A phenylalanine stands near the start of a helix in a DUF5611 domain-containing protein from Thermoplasmata, offering a binder a broad nonpolar surface. The site around it also takes in a neighbouring loop and a second, lysine-rich helix. The binder is a nanobody of 123 residues.

Target sequence: MREYKIKKGHNVDLQDLVHKYFGVKGDVEKGFKFNAGAIGIVFIQKKGSSLFIDVEPSREKCSDFSVIRKWNDFLFEATGKTAKERKKELTKI

Starting nanobody: QVQLQESGGGLVQAGGSLRVSCAASGRTDRIFTMAWFRQAPGKEREFLAAMFKFNIPKYGDSVRGRFTISRDYAKNSVDLQLDGLRPEDTAVYYCAAGLSYGFTVSEEEMDYWGQGTQVTVSS

Predicted structure:
């Protein structure tokens, strides 16, 4: 389980984004799991200004880098933060 | 916050094979990329292979299909299989871990490093 902080003032319909990227619907406030294909099984929950995500990765090999682009694009739209900004939050200490 | 431990180095004859392993501990939930580099005496560190999040591998140009990166679920490690070894492959092999995302793997983008394991290939 990893916490992703949502950028101050960033306002998106997270349920719509999950549907756009993964083709599923669910209650993001209660949290839910879904199959994200090559990414694996994803749990996602929004609590206040944070997004909590857990990924059970597929054990199958994947050579398609578009999967990483899709994941990073989803996180950028969901949080308003680039992967570089998110990395800085992990390494501030 | 992340510790990396390499193992599996040693002495091998030319044409032989060796498997090096990297175990990660600590805040491993933050790791996006695990990578292997090597450094021969008097040379710069050279990228060999990486395992990205979601089990996506990438290889450096010098690998030429002789080296294979994989995840070992029983050992909870990221391994590099070294086949067709030559004396020129003699180097210290380093495991590295990156917390960032991108498709480019470089020494400067790695956040944590192991101590290295010596691979020596004799004639």
């Amino acid at each position: 389980m990893r916490e992703y902080k949502i950028k101050k003032g960033h306002n998106v319909d997270l349920q719509d984004l999950v549907h756009k990227y993964f083709g599923v619907k669910g209650d993001v406030e209660k949290g839910f799991k879904f199959n994200a294909g090559a990414i694996g099984i994803v749990f996602i929950q929004k609590k206040g200004s944070s997004l909590f995500i857990d990924v059970e990765p597929s054990r199958e090999k994947c050579s398609d880098f578009s999967v990483i682009r899709k994941w990073n694009d989803f996180l950028f739209e969901a949080t308003g933060k680039t992967a570089k900004e998110r990395k800085k939050e992990l390494t501030k200490i | 916050q992340v510790q990396l431990q390499e193992s599996g180095g040693g002495l091998v004859q030319a044409g032989g094979s060796l498997r090096v392993s990297c175990a990660a501990s600590g805040r491993t939930d933050r790791i996006f990329t695990m990578a292997w580099f090597r450094q021969a005496p008097g040379k710069e560190r050279e990228f060999l292979a990486a395992m990205f999040k979601f089990n996506i591998p990438k290889y450096g140009d010098s690998v030429r299909g002789r080296f294979t990166i994989s995840r070992d679920y029983a050992k909870n490690s990221v391994d590099l299989q070294l086949d067709g070894l030559r004396p020129e492959d003699t180097a210290v092999y380093y495991c590295a871990a990156g917390l960032s995302y991108g498709f480019t793997v470089s020494e400067e983008e790695m956040d944590y490093w192991g101590q290295g394991t010596q691979v020596t290939v004799s004639s």

All structures here are computed, and the effect of each change is inferred from the modelled interface rather than measured. Residues are numbered sequentially along each chain, without an antibody numbering scheme. Each variant is built on and compared with the parent sequence, the best design up to that point.

## Positions 53 and 101

K53A/Y101N is predicted to be helpful and becomes the parent sequence. In CDR3, Y101 lies against the target's N72 and A83, whereas asparagine hydrogen-bonds to N72 through both backbone and side chain. In CDR2, K53 only grazes the target's I68 and W71, and alanine makes no lasting contact. A small polar partner plausibly suits N72, although the two changes cannot be credited separately.

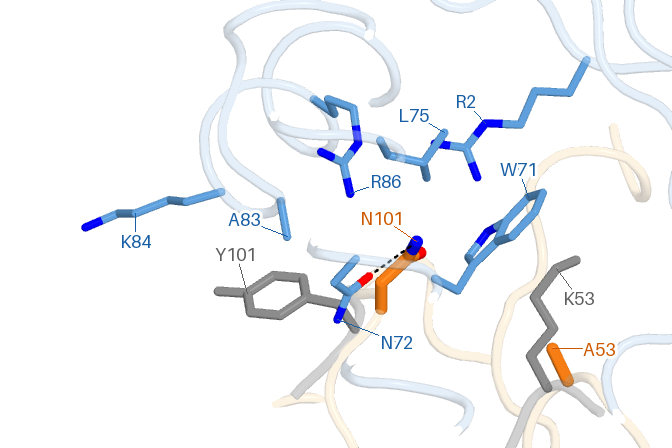
Y101N and K53A near the target's W71, N72 and A83, with old side chains in gray, new ones in orange and target residues in blue. Here and below, any dashes link polar atoms that lie close in one sampled model; a bond that most other predictions lack is treated as absent in the text.

## Positions 30 and 51

R30Y/M51Q is predicted to be very harmful. R30, in CDR1, rests on the target's L90 and hydrogen-bonds to its backbone. Tyrosine keeps the packing and adds contact with the target's R2, but loses the bond to L90. In CDR2, glutamine gives up the faint contact of M51 with the target's K61. These modest differences do not explain so large a setback.

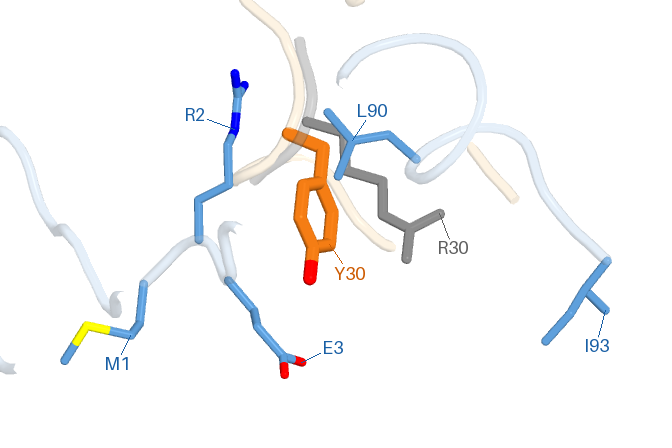
R30Y beside the target's R2 and L90.

## Phenylalanine at 101

The prediction for N101F is harmful. The ring reaches the target's R2, Y4, W71, L75 and A83, and the backbone bond to N72 survives, but the side-chain bond is gone. Wider packing apparently fails to repay the loss of a compact polar group.

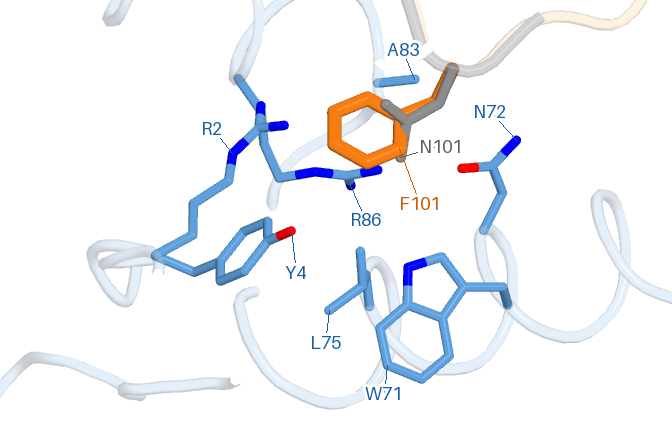
N101F among the target's Y4, W71, N72 and L75.

## Threonine at 56

I56T is also predicted to be harmful. In CDR2, I56 fits against the target's C62, F65, V67 and I68, while threonine retains only F65 and I68. The binder's N101 also loses its side-chain bond to N72. A shorter, more polar residue probably fills this hydrophobic patch less well.

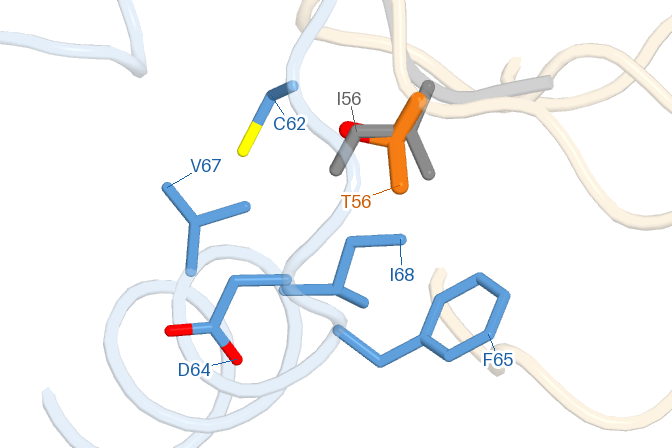
I56T with the target's C62, F65, V67 and I68.

## Position 59

Y59L is predicted to be harmless, but it brings no gain and is not kept. The CDR2 tyrosine merely brushes the target's K61, and leucine has no stable contact, so there seems little to lose.

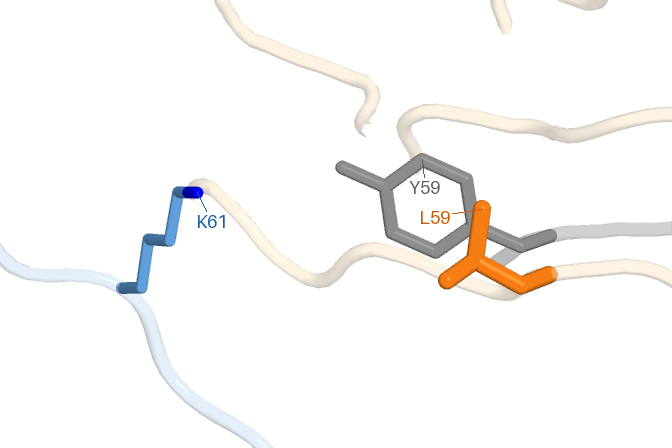
Y59L near the target's K61.

## Position 103

F103V is predicted to be helpful and joins the parent sequence. The CDR3 phenylalanine covers the target's F65, I68 and R69, and valine keeps F65 and I68. Since the gain comes with less contact, a compact aliphatic group may simply fit this helix face more easily than a ring. The binder's Q1 loses a hydrogen bond to the backbone of the target's I93, but that also happens in harmless and harmful variants.

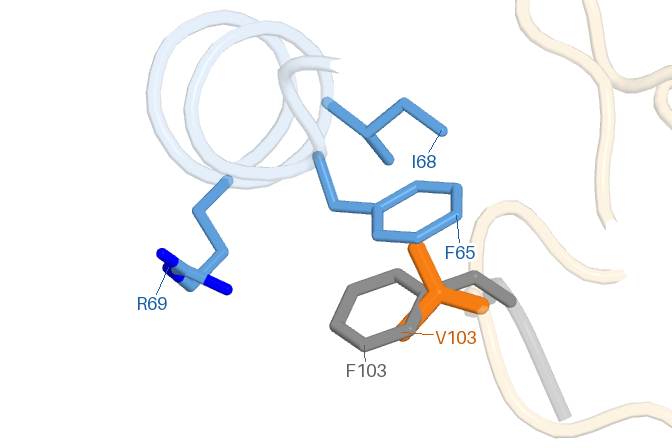
F103V against the target's F65, I68 and R69.

## Serines at 30 and 101

The pair R30S/N101S is predicted to be helpful, and both serines are carried forward. S101 preserves the backbone and side-chain bonds to the target's N72 and adds one to R86, a natural use of a hydroxyl that can both donate and accept. S30 still touches the target's L90, without arginine's bond to its backbone, and the binder's V103 slips off F65. The R86 bond is a plausible source of the gain, though neither change is tested alone.

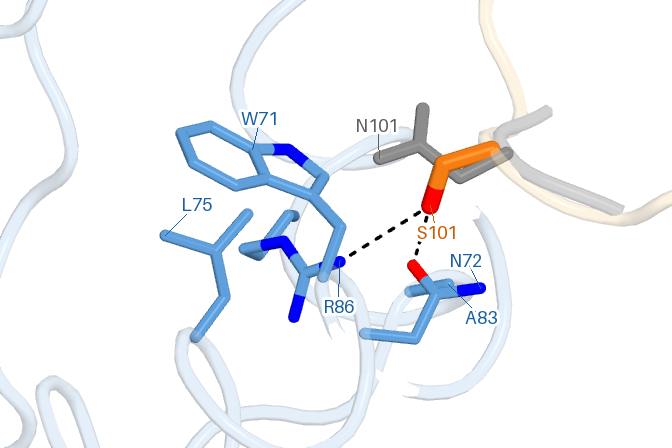
N101S with the target's N72 and R86.

## Threonines at 56 and 100

I56T/S100T is predicted to be harmless, and the parent sequence stands. T56 holds the target's C62, F65 and I68 but lacks isoleucine's contact with V67. In CDR3, S100 hardly reaches the target's K87, whereas threonine packs against A83. The binder's F54 also picks up V67, and V103 regains F65. Because I56T alone is harmful in an earlier parent, these additions may be offsetting a cost.

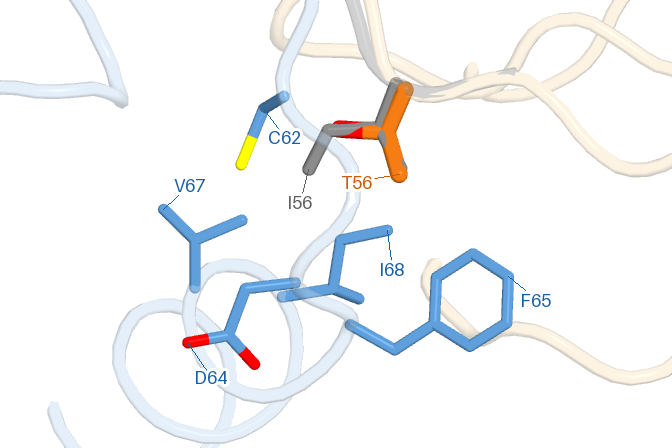
I56T beside the target's C62, F65, V67 and I68.

## Positions 100 and 103

S100Q/V103I is predicted to be helpful and gives the new parent sequence. Glutamine extends along the target's A83, K84 and K87, where serine scarcely makes contact. Its length and polar tip suit a surface formed partly by lysine side chains. Isoleucine, a methylene larger than valine, spans the target's F65 and I68, where valine in this parent touches only I68. Either change, or both, could supply the benefit.

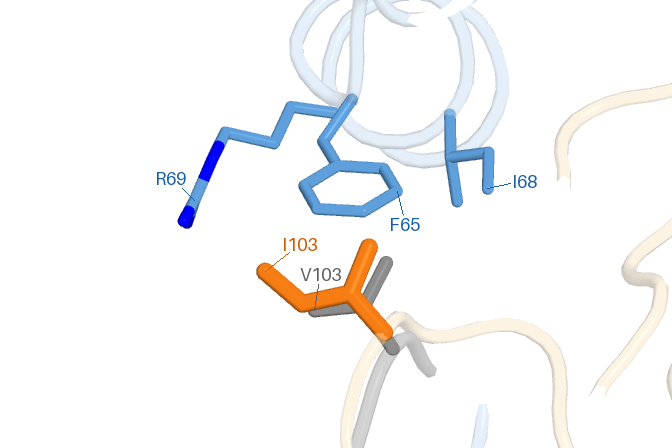
V103I against the target's F65 and I68.

## Leucines at 27 and 57

R27L/P57L is predicted to be harmful. In CDR1, R27 hydrogen-bonds to the backbone of the target's L90, which a leucine side chain cannot do. In CDR2, position 57 packs on the target's K61 with either residue. However, the binder's K58 leaves F65, and its framework residue I69 loses a backbone bond to K61. Removing proline may loosen CDR2, but the lost arginine bond could matter as well.

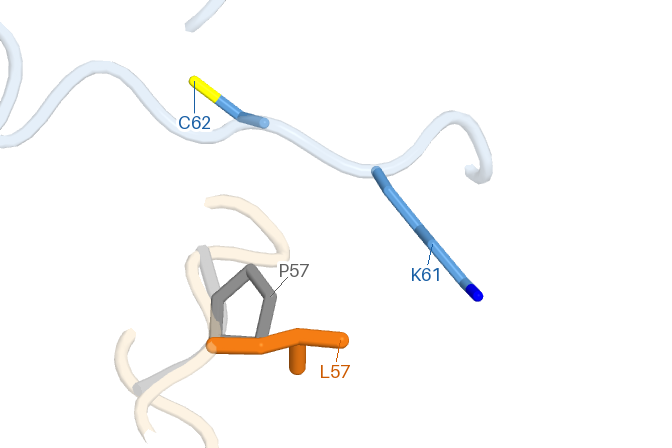
P57L near the target's K61 and C62.

## Tryptophans at 57 and 58

For P57W/K58W, too, the predicted effect is harmful. The tryptophans keep the original partners, the target's K61 and F65 respectively. Around them, the binder's N55 loses its bond to the backbone of S58, its I69 loses the bond to K61, and its F54 trades V55 for V67. The bulky rings seem to disturb how CDR2 sits.

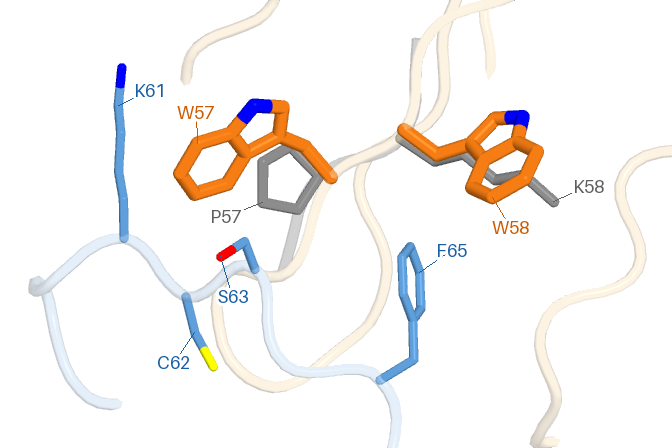
P57W and K58W with the target's K61 and F65.

## Positions 29 and 30

D29W/S30V is predicted to be very harmful, and no reliable binding pose emerges. In the parent sequence, D29 of CDR1 skims the target's M1 and R2, while S30 touches L90. Both changes put nonpolar bulk in place of small polar groups, but without a dependable structure the cause remains open.

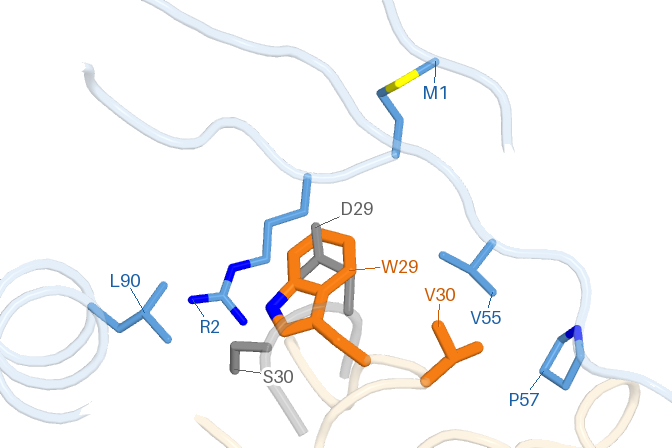
D29W and S30V laid onto the parent's pose, near the target's M1, R2 and L90.

## Positions 30 and 55

A large harmful effect is predicted for S30N/N55D. N30 keeps serine's contact with the target's L90. The parent's N55, in CDR2, hydrogen-bonds to the backbone of the target's S58, R59 and E60, packs on E60 and K61, and pairs backbone to backbone with C62. Aspartate keeps only glancing contacts with this loop. Despite its similar shape, it lacks the amide NH₂ that can donate to backbone carbonyls, and it brings negative charge near E60, which probably accounts for much of the loss.

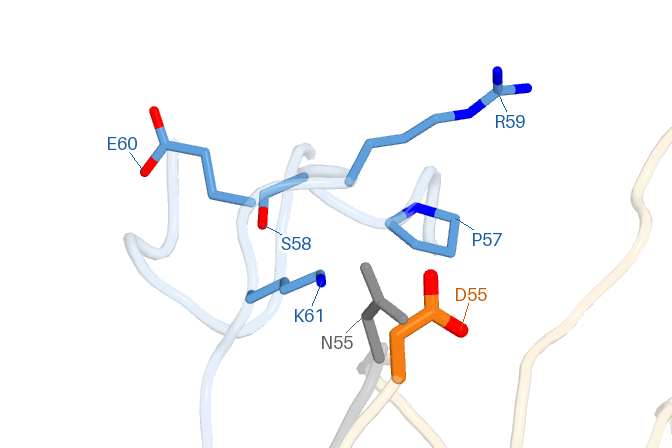
N55D at the target's loop from P57 to K61.

## Positions 55 and 103

N55L/I103V is likewise predicted to be very harmful. Leucine abandons the loop's hydrogen bonds and packs on the target's C62, F65, V67 and I68, a patch already served by the binder's I56. V103 retains isoleucine's contacts with F65 and I68. Valine is accommodated there in earlier parents, so the loss of asparagine is the likelier cause.

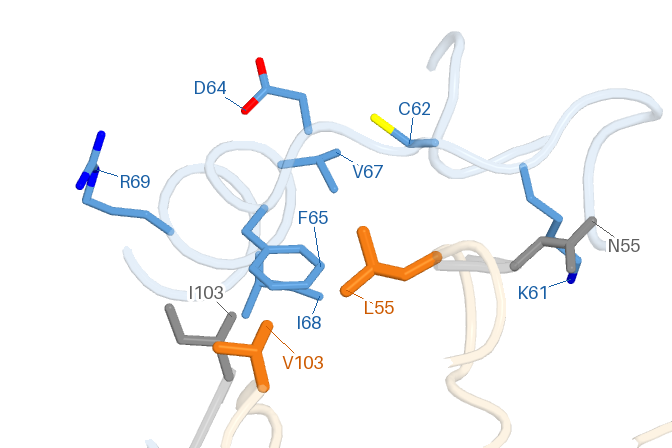
N55L and I103V around the target's C62, F65, V67 and I68.

## Positions 99 and 103

L99Y/I103R is predicted to be very harmful, leaving no trustworthy pose. In the parent's CDR3, L99 lies on the target's K87 and L90, and I103 on F65 and I68. Arginine would bring charge to a nonpolar patch beside the target's R69, and tyrosine needs more room than leucine. Either could be responsible.

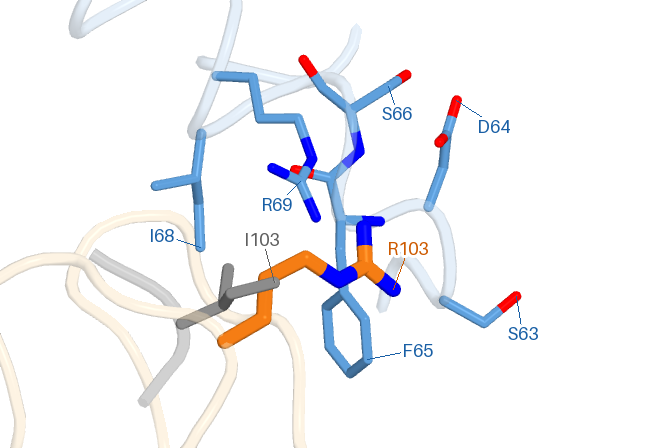
I103R laid onto the parent's pose, near the target's F65, I68 and R69.

## Positions 52 and 55

With F52L/N55R, the prediction is again very harmful. In CDR2, leucine keeps the contacts of F52 with the target's F65 and I68. R55 packs on the target's P57 and S58 and bonds to the S58 backbone, but loses asparagine's bonds to R59, E60 and C62. Arginine can donate hydrogen bonds, yet is probably too long to reproduce that arrangement. A cost from F52L cannot be excluded.

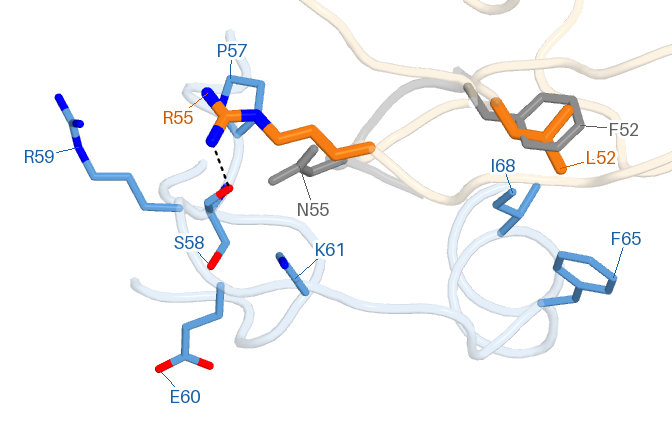
F52L and N55R with the target's S58, R59, E60, F65 and I68.

## Positions 56 and 100

I56T/Q100P is predicted to be very harmful. T56 loses the target's C62 and V67, while P100 exchanges glutamine's contacts with A83, K84 and K87 for one with L90. Next door, the binder's S101 loses its side-chain bonds to N72 and R86. Proline may force CDR3 into a poorer conformation, compounding the thinner packing at 56.

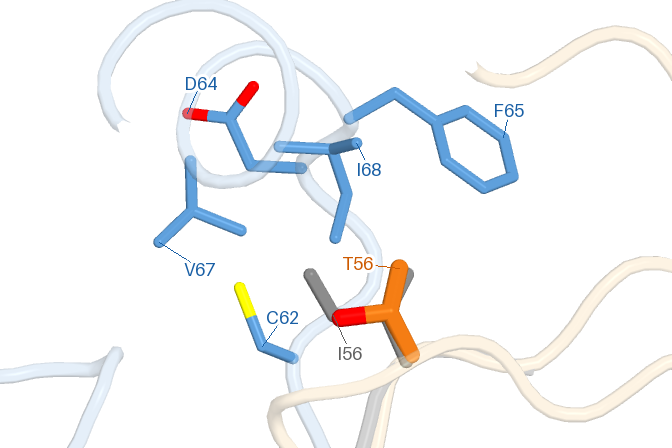
I56T facing the target's C62, F65, V67 and I68.

## Tyrosine at 101

On its own, S101Y is predicted to be very harmful. Tyrosine hydrogen-bonds to the target's R2 and Y4, packs on W71 and L75, and keeps the backbone bond to N72. It gives up serine's side-chain bonds to N72 and R86. As with phenylalanine, the new contacts appear to be worth less than a small polar side chain close to N72.

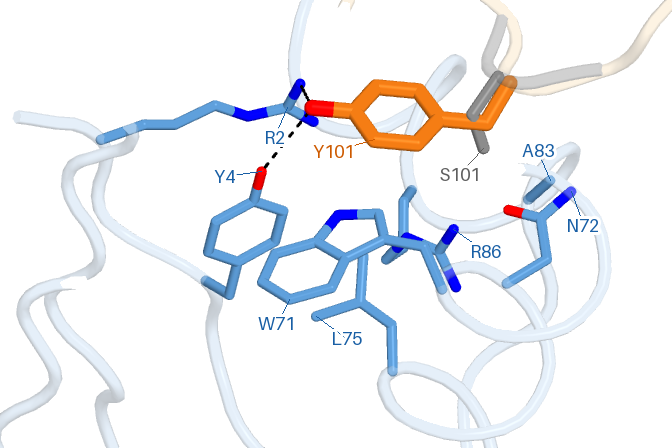
S101Y among the target's R2, Y4, W71, N72 and R86.

## Positions 56 and 59

I56N/Y59R is predicted to be very harmful, with no well-defined pose. The parent's I56 nestles against the target's C62, F65, V67 and I68, while Y59 only grazes K61. An amide in that hydrophobic patch is the likelier problem, given the result for I56T alone, although arginine near the target's K61 may also be unfavorable.

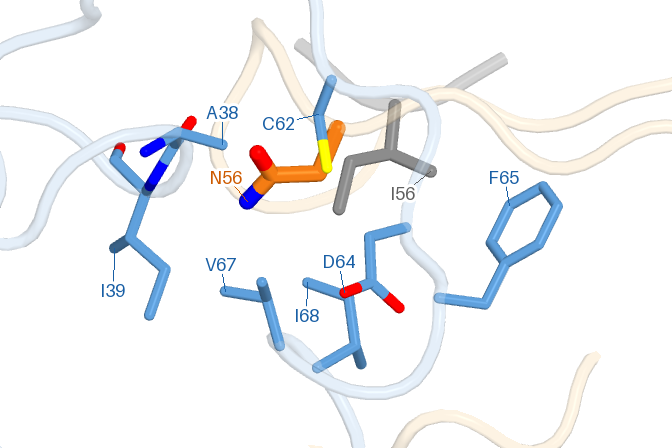
I56N by the target's C62, F65, V67 and I68.

## What the target asks of a binder

The best design overall carries R30S/K53A/S100Q/Y101S/F103I. It is predicted to be a large improvement on the start, and its interface is modelled with confidence.

Final nanobody: QVQLQESGGGLVQAGGSLRVSCAASGRTDSIFTMAWFRQAPGKEREFLAAMFAFNIPKYGDSVRGRFTISRDYAKNSVDLQLDGLRPEDTAVYYCAAGLQSGITVSEEEMDYWGQGTQVTVSS

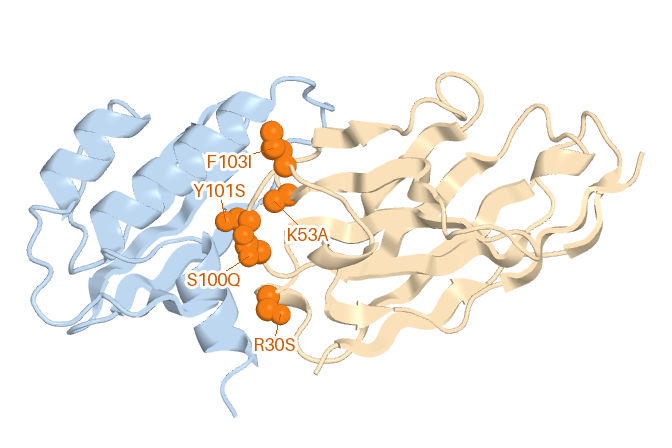
The final complex, with the target in pale blue, the binder in pale orange and side chains that differ from the start as orange spheres.

The predictions favor nonpolar cover for the target's F65 and I68, supplied by the binder's F32, F52, I56 and I103, with F54 extending to I39, V55 and W71. Isoleucine is preferred at 56, and a branched aliphatic residue at 103. The aromatics at 32 and 54 are never varied, so their importance is inferred from contacts alone.

On either side of this patch, the predictions favor precise polar groups: asparagine at 55 for the backbone of the target's S58–C62 loop, and a small residue, such as serine, at 101 for N72 and R86. Along the lysine-rich helix, the favored design places Q100 and L99 against the target's K87, which also forms a salt bridge with the binder's D111, while R27 and S30 meet L90.

The predictions argue against aromatic rings at 101, replacement of N55 and polar residues at 56. With less certainty, because the changes come in pairs, they also disfavor proline at 100, arginine at 103 and added bulk at 29, 30, 57 and 58.